The target is an actinomycete protein of the polyketide cyclase / dehydrase and lipid transport family.

Target sequence: MPLVDVLQETFVAAAPGLVADALAEPAVAADLWPELAVTVTQRRGLEGQRYVVRGAWIGTAELWLEPCADGVLVHSYLRLDPAAGPVSARAARREAARRRRTMRWGLWRHKDRIEAGRAPGTAAVGTMVDRTAR

Starting minibinder sequence: MTREEEFLEFAREQIADFLEQVYDLVVPYLEKHREEGMPLEEAIRQAKRNIPINFLSLLRRIFREMEKLL

A model of the two together, with the target as the first chain:
């Protein structure tokens, strides 16, 4: 069982393809998991992507995109163990709480950015509006 | 710590995090209204859409972890 095991979720009111493209950008992973060496290991298209984490902490991360209502429920997972030596339960809980908060605000920022492309009165900067024949 | 005690600690943490998330969702939507000109009705509608979805996801996670006690 990973010592750090965190899930944060947010709902993004945008088309699944738009959400998937936006959340695949490397800057998103950097915002969700700062200070970690994160590398994509599996791209899943509309379902998101999986990552590995290396360095002082080792483990996995994931963005899983679940279609829901008129948008996407974004699930952000982080599962870590220290690379060297044991860490106290208290230190692990502090790290998990810190990661949870960082992921929550990172998800909010990207949700807000993606939804701004759909804001009323603003032309969508997505492929869906420009691809009427698809 | 027993498996049940571990589950209860997990559930308490998830519920506490959800309460913080509810507050964090309400404030930014009110700020969108005040500072970005979003109509208040639209800001409320977006907040209300987000919170129930997140709550249902929380319940699914809690029950999935509880089922592991079987």
């Amino acid at each position: 069982m990973p010592l750090v095991d965190v899930l944060q979720e947010t709902f993004v009111a945008a088309a699944p393809g738009l959400v998937a493209d936006a959340l695949a950008e490397p800057a998103v992973a950097a915002d969700l998991w700062p200070e970690l060496a994160v590398t994509v290991t599996q791209r899943r298209g509309l379902e998101g992507q999986r990552y590995v984490v290396r360095g002082a902490w080792i483990g996995t991360a994931e963005l899983w995109l679940e279609p829901c209502a008129d948008g996407v429920l974004v699930h952000s997972y982080l599962r870590l163990d220290p690379a060297a030596g044991p860490v106290s339960a208290r230190a692990a809980r502090r790290e998990a709480a810190r990661r949870r908060r960082t992921m929550r605000w990172g998800l909010w920022r990207h949700k807000d950015r993606i939804e701004a492309g759909r804001a009323p009165g603003t032309a969508a900067v997505g492929t869906m509006v420009d691809r009427t024949a698809r | 710590m027993t498996r049940e005690e571990e589950f209860l600690e997990f559930a308490r943490e998830q519920i506490a995090d959800f309460l913080e998330q509810v507050y964090d969702l309400v404030v930014p939507y009110l700020e969108k209204h005040r500072e970005e000109g979003m109509p208040l009705e639209e800001a409320i509608r977006q907040a209300k859409r987000n919170i129930p979805i997140n709550f249902l996801s929380l319940l699914r996670r809690i029950f999935r972890e509880m089922e592991k006690l079987l």

Every structure and binding outcome here is a prediction, with no experimental measurement behind it.

The Q46H variant looks like a worse binder in the predictions than the starting sequence, which remains the working design. The change puts an imidazole ring in place of an amide on binder helix 2. Neither sequence docks reliably, so contacts cannot explain the difference.

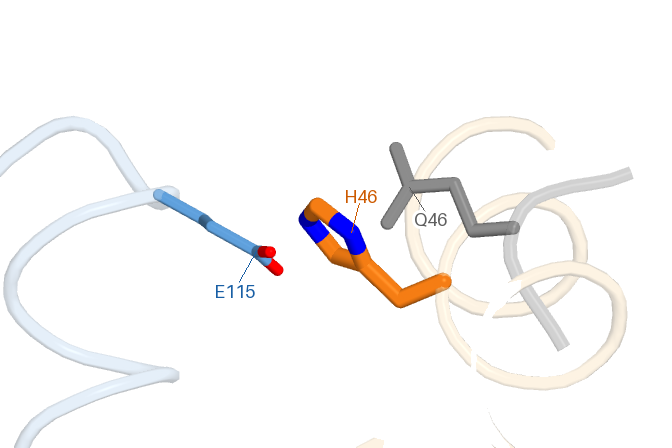
Binder change Q46H is shown with target E115, the old side chain in gray, the new one in orange and the target in blue. Each close-up shows one of several predicted models, with close polar atoms joined by dashes; the text counts only contacts that most of the models share.

If the binder takes on D17W/R49N, its engagement with the target is expected to be impaired. Helix 1 trades an acid for a bulky aromatic ring, and helix 2 loses a positive charge. The placement is still uncertain, and neither change can be singled out.

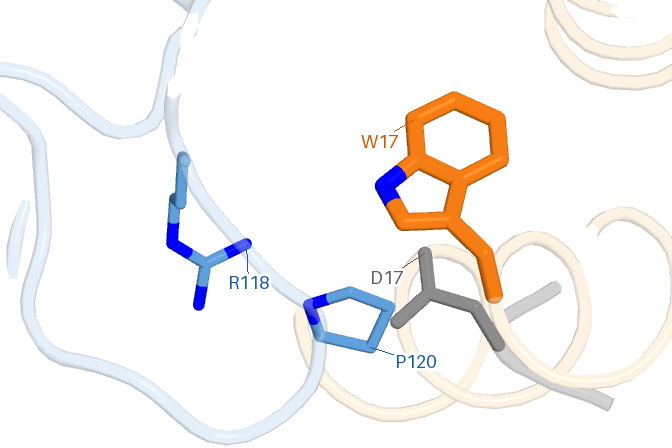
Binder change D17W appears with target R118 and P120, the old binder overlaid on the new pose.

Against the target, the E9H/K32R variant is predicted to perform worse than the working design. Both changes lie on binder helix 1, one removing an acid and the other exchanging two basic side chains. There is no dependable interface to interpret.

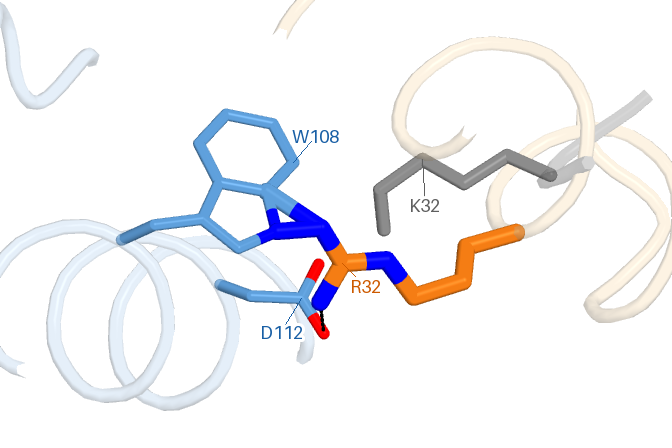
Binder change K32R is shown with target W108 and D112.

Next comes E13D/E20A, and the result is a looser predicted binder than the working design. One acid on binder helix 1 is shortened and another is cut back to a methyl group. The binding mode remains unresolved, as does the reason for the decline.

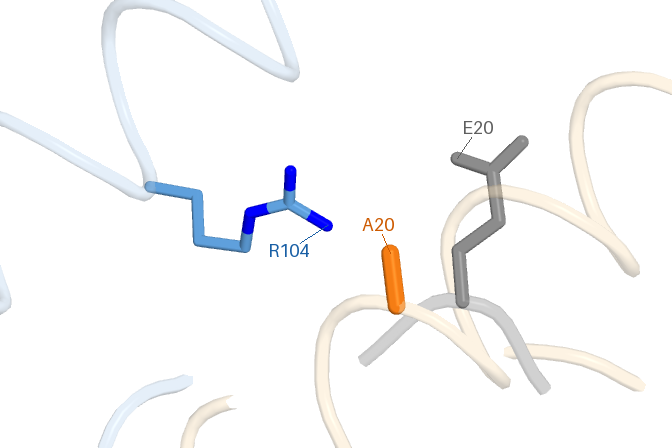
Binder change E20A is shown with target R104.

The R49Y/R60V variant looks like a worse binder than the working design when modelled. Two arginines on binder helix 2 give way to an aromatic and a small branched side chain. This added nonpolar surface does not settle the binder into a definite position.

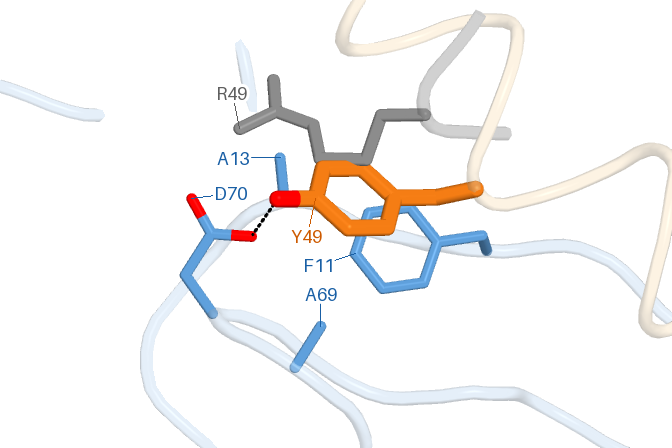
Binder change R49Y appears with target F11, A13, A69 and D70.

If the binder takes on S57L, the prediction is for impaired engagement. Leucine generally suits a helix better than serine and offers more surface to bury, but this helix 2 change yields no trustworthy complex. The starting sequence is still the working design.

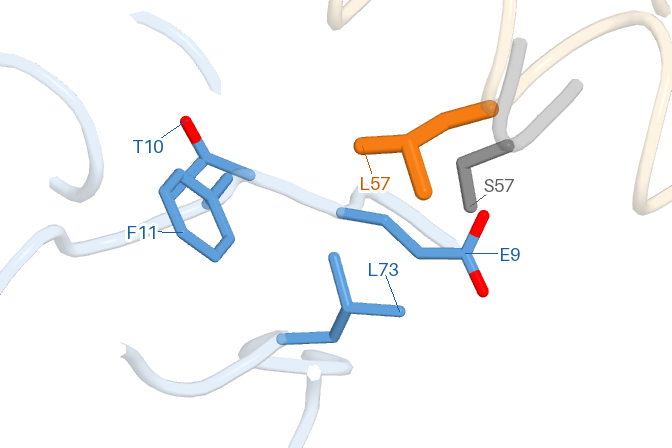
Binder change S57L appears with target E9, T10, F11 and L73, the old binder overlaid on the new pose.

Against the target, the Q21T/P28Y variant is predicted to perform far better than the working design, and it takes over that role. The binder now has a well-defined pose. On helix 1, T21 hydrogen-bonds to target R104 and rests against both it and W108. Binder Y28 lies against target W105, W108 and R109, with hydrogen bonds to D112 and the R109 backbone.

Proline lacks the backbone NH that a regular helix needs, so removing it plausibly steadies helix 1, while tyrosine supplies a ring for the tryptophans and a hydroxyl for polar partners. Because the changes arrive together, the credit belongs to the pair.

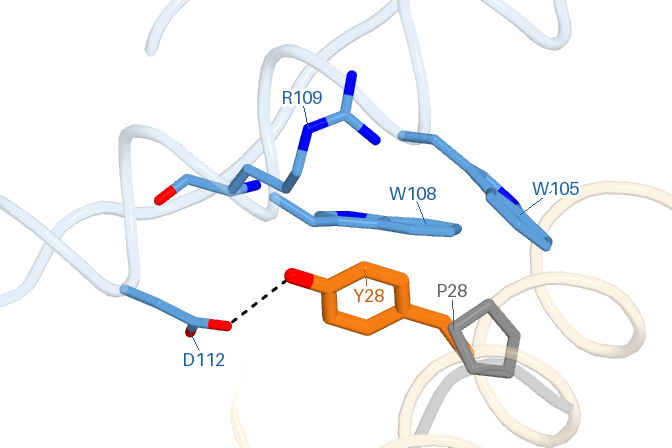
Binder change P28Y appears with target W105, W108, R109 and D112, the old binder overlaid on the new pose.

Q46H is now evaluated in this background, and it gives a tighter predicted binder than the working design. Binder Q46 only grazes target D112, and H46 makes similarly marginal contact with D112 and E115. Nearby, binder R49 loses an unfavorable approach to target K111, but also a salt bridge to E115, so the contacts give no clear explanation. Q46H is carried forward. Note that the same change scored a loss in the starting sequence: its effect depends on context.

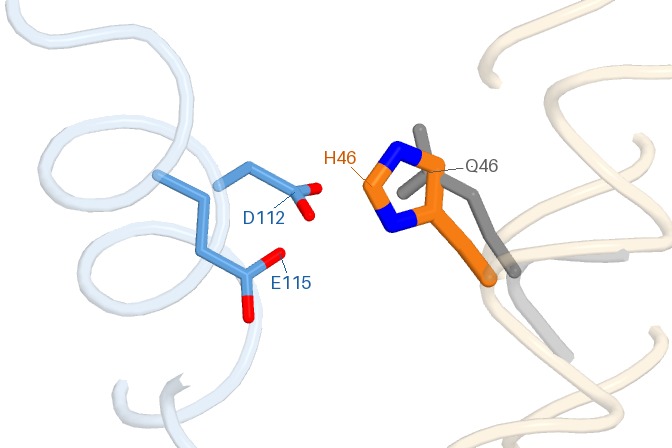
Binder change Q46H is shown with target D112 and E115.

The S57R variant looks like a far worse binder than the working design in the predictions. On binder helix 2, S57 hydrogen-bonds to E9 in a target strand. Arginine instead lies against target E9 and L73 and forms a salt bridge to E66, while binder R60 loses its own bridge to that residue. The two arginines may be competing for one partner, so a new salt bridge need not be a net gain.

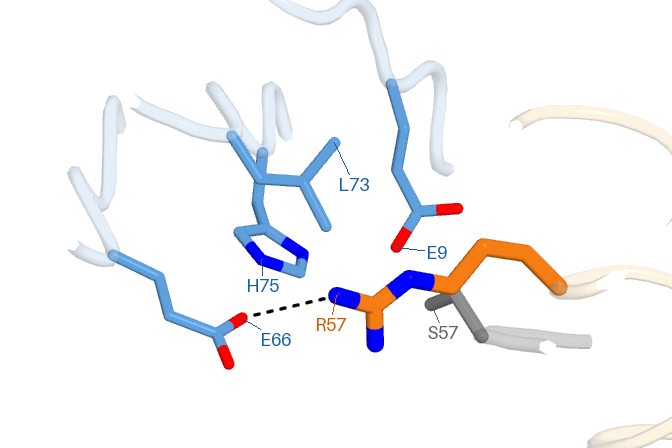
Binder change S57R appears with target E9, E66, L73 and H75.

If the binder takes on K32R/R61L, its engagement is expected to be severely impaired. In the working design, K32 on helix 1 pairs with target D112, while R61 on helix 2 touches target L7 and pairs with target E9. The variant no longer docks reliably. Leucine cannot keep a salt bridge, and arginine presents its charge differently from lysine, so either change could contribute.

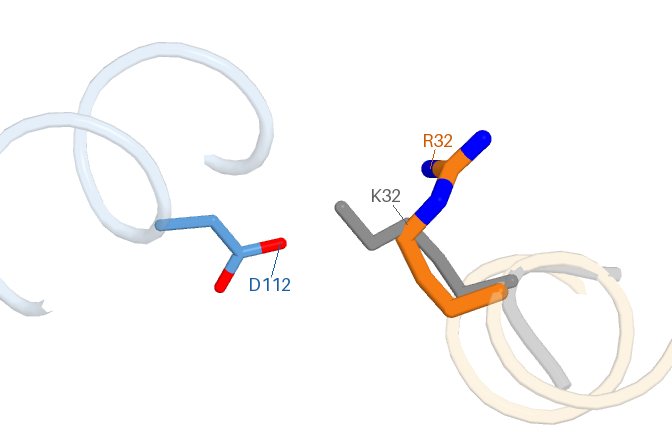
Binder change K32R appears with target D112, the variant overlaid on the earlier design's pose.

Against the target, the I53A variant is predicted to perform on par with the working design. I53, on binder helix 2, contacts target F11 and L73, whereas alanine reaches only F11. New hydrogen bonds, from binder Y29 to target K111 and from binder N54 to the backbone of target E9, may offset the lost packing. The working design keeps I53.

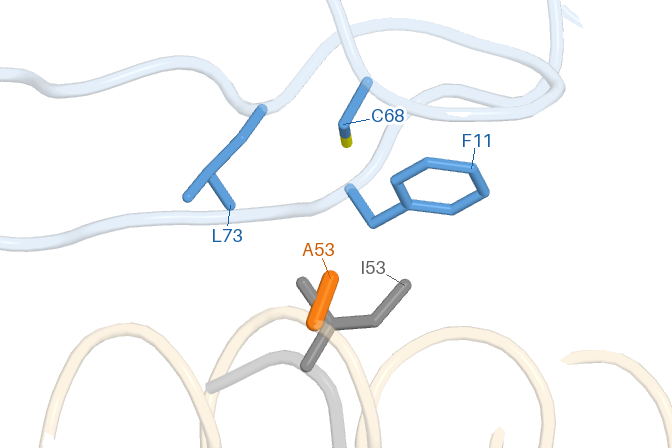
Binder change I53A is shown with target F11, C68 and L73.

The next variant is R49E/S57L, a tighter predicted binder than the working design, and both helix 2 changes are kept. Binder R49 forms a salt bridge with target D70. E49 instead pairs with R118, rests on P120 and hydrogen-bonds to the G121 backbone, all in a target loop, although it also sits near the like-charged E115. Binder R45 and H46 now lean on P120 too.

Binder L57 gives up serine's hydrogen bond to lie across target E9, T10 and L73. Loop pairing and strand packing together seem to outweigh lost contacts on helix 1, including the hydrogen bond from binder Y29 to target D112. Their separate shares are unknown, since S57L was tried alone only in the starting sequence, where it fared worse.

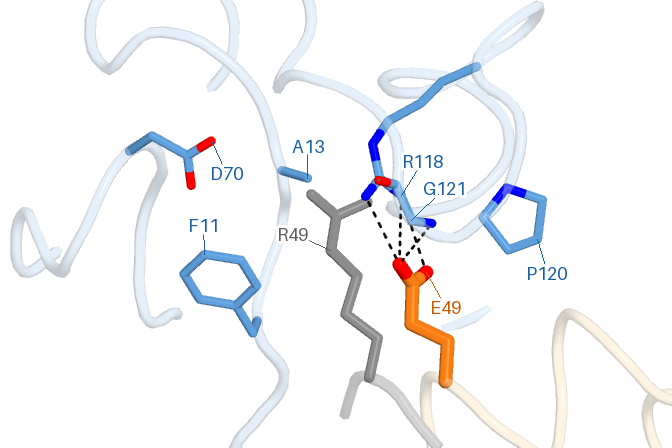
Binder change R49E appears with target residues including D70, R118, P120 and G121.

The D24Q/H46R variant looks like a worse binder than the working design when modelled. D24, on binder helix 1, forms salt bridges with target R101 and R104. Glutamine still touches both and adds a hydrogen bond to target W105, but carries no charge. On helix 2, R46 keeps the contact with target P120 and hydrogen-bonds to the R118 backbone. Binder D17 also loses its hydrogen bond to target Q8. The missing salt bridges are a plausible cause, though H46R may contribute.

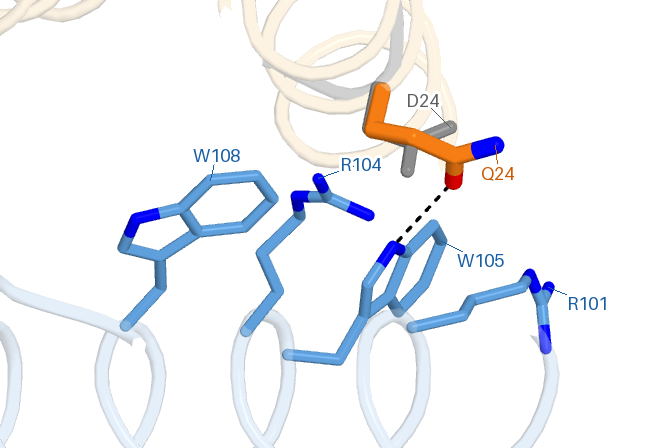
Binder change D24Q is shown with target R101, R104, W105 and W108.

If the binder takes on T21D/Y28Q, its predicted engagement is greatly impaired. Binder D21 makes a salt bridge with target R104 where threonine makes a hydrogen bond. Binder Q28 still touches target W105 and hydrogen-bonds to D112, but loses tyrosine's packing against W108 and D112 and its bonds to the W108 and R109 backbone. Binder V27 and E31 also come away from target W105. The aromatic ring probably matters here, although this pair does not isolate it.

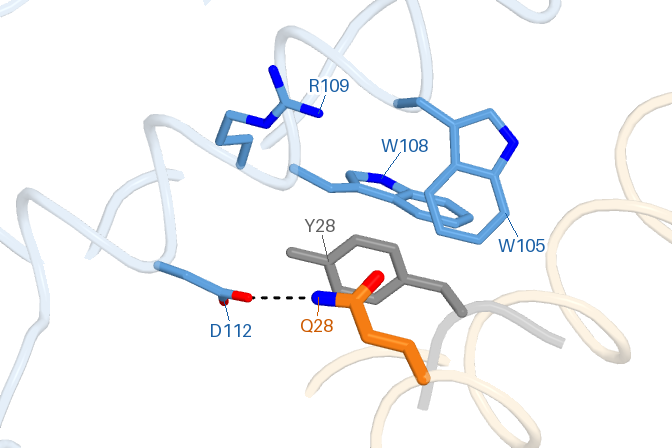
Binder change Y28Q appears with target W105, W108, R109 and D112.

Against the target, the E31Y/R61V variant is predicted to perform far worse than the working design. On helix 1, Y31 contacts target W105, as glutamate does. On helix 2, V61 hardly reaches target E9, the salt-bridge partner of R61. Binder D17, V27 and R64 also lose their links to target Q8, W105 and E66, respectively. Both variants that remove R61 fare very poorly, which suggests that its charge and reach matter, though each carries a second change.

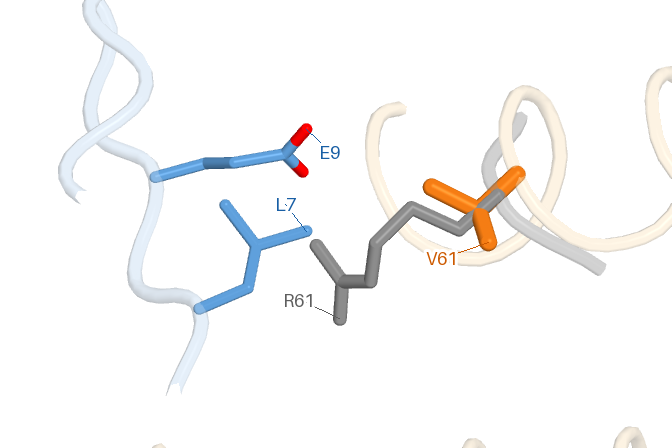
Binder change R61V is shown with target L7 and E9.

With E31D/E49K under evaluation, the result is a looser predicted binder than the working design. The shorter binder D31 only brushes target W105. Binder K49 loses glutamate's contacts with target R118, P120 and G121 and scarcely meets E115. Binder R45 and H46 leave target P120, and binder I53 leaves target F11. Reversing the charge beside R118 plausibly loosens this end of helix 2, and E31D may add to the cost.

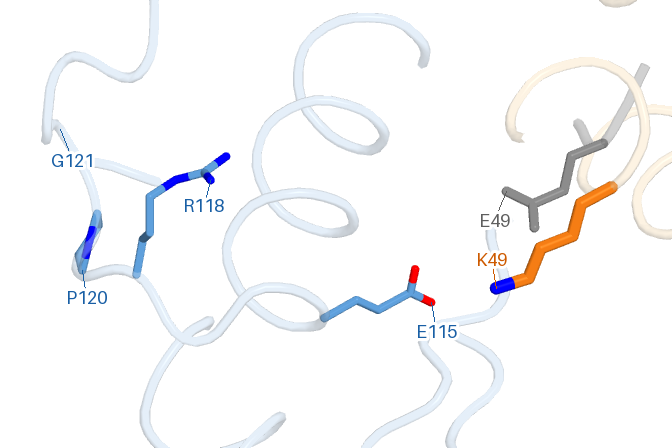
Binder change E49K appears with target E115, R118, P120 and G121.

The E49G/R64K variant looks like a worse binder than the working design in the predictions. With no side chain, binder G49 retains only a glancing contact with target P120, and glycine may also destabilize helix 2. Further along that helix, K64 keeps arginine's charge but not its salt bridge to target E66. Either loss could account for the result, and neither change is kept.

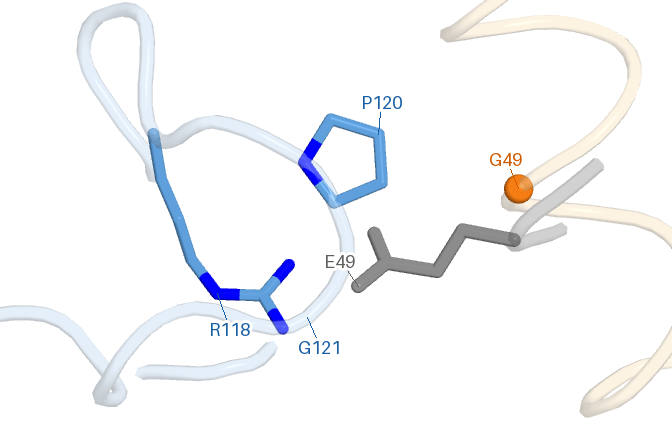
Binder change E49G is shown with target R118, P120 and G121.

The best design overall is Q21T/P28Y/Q46H/R49E/S57L, which has a confidently modelled interface and is predicted to bind far better than the start.

Final sequence: MTREEEFLEFAREQIADFLETVYDLVVYYLEKHREEGMPLEEAIRHAKENIPINFLLLLRRIFREMEKLL

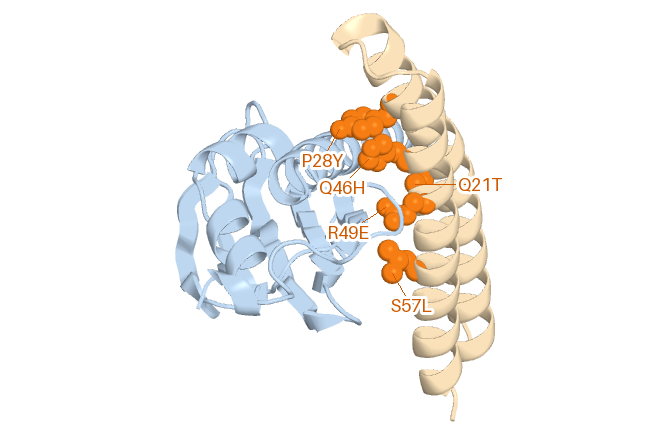
The whole final complex is shown with the target in pale blue, the binder in pale orange and the side chains that differ from the start as orange spheres.

On binder helix 1, the predictions favor a match to the target's helical patch of tryptophans and arginines. That means tyrosine at 28 together with threonine at 21, with L25, V27 and E31 adding packing around target W105 and W108. Acids at binder positions 17, 20 and 24 meet the cluster of target R100, R101 and R104, and lysine at 32 pairs with target D112.

On helix 2, they favor histidine at 46 and glutamate at 49 beside the target's R118 to G121 loop, and leucine at 57 against its strands. Binder position 53 tolerates alanine as well as isoleucine in the background tested. Arginines at 60, 61 and 64 supply long, positive partners for target E9 and E66.

The predictions argue most directly against arginine at binder position 57. With less certainty, because these changes come in pairs, they also disfavor proline or glutamine at 28, a neutral residue at 24, lysine or glycine at 49, and a nonpolar replacement for R61.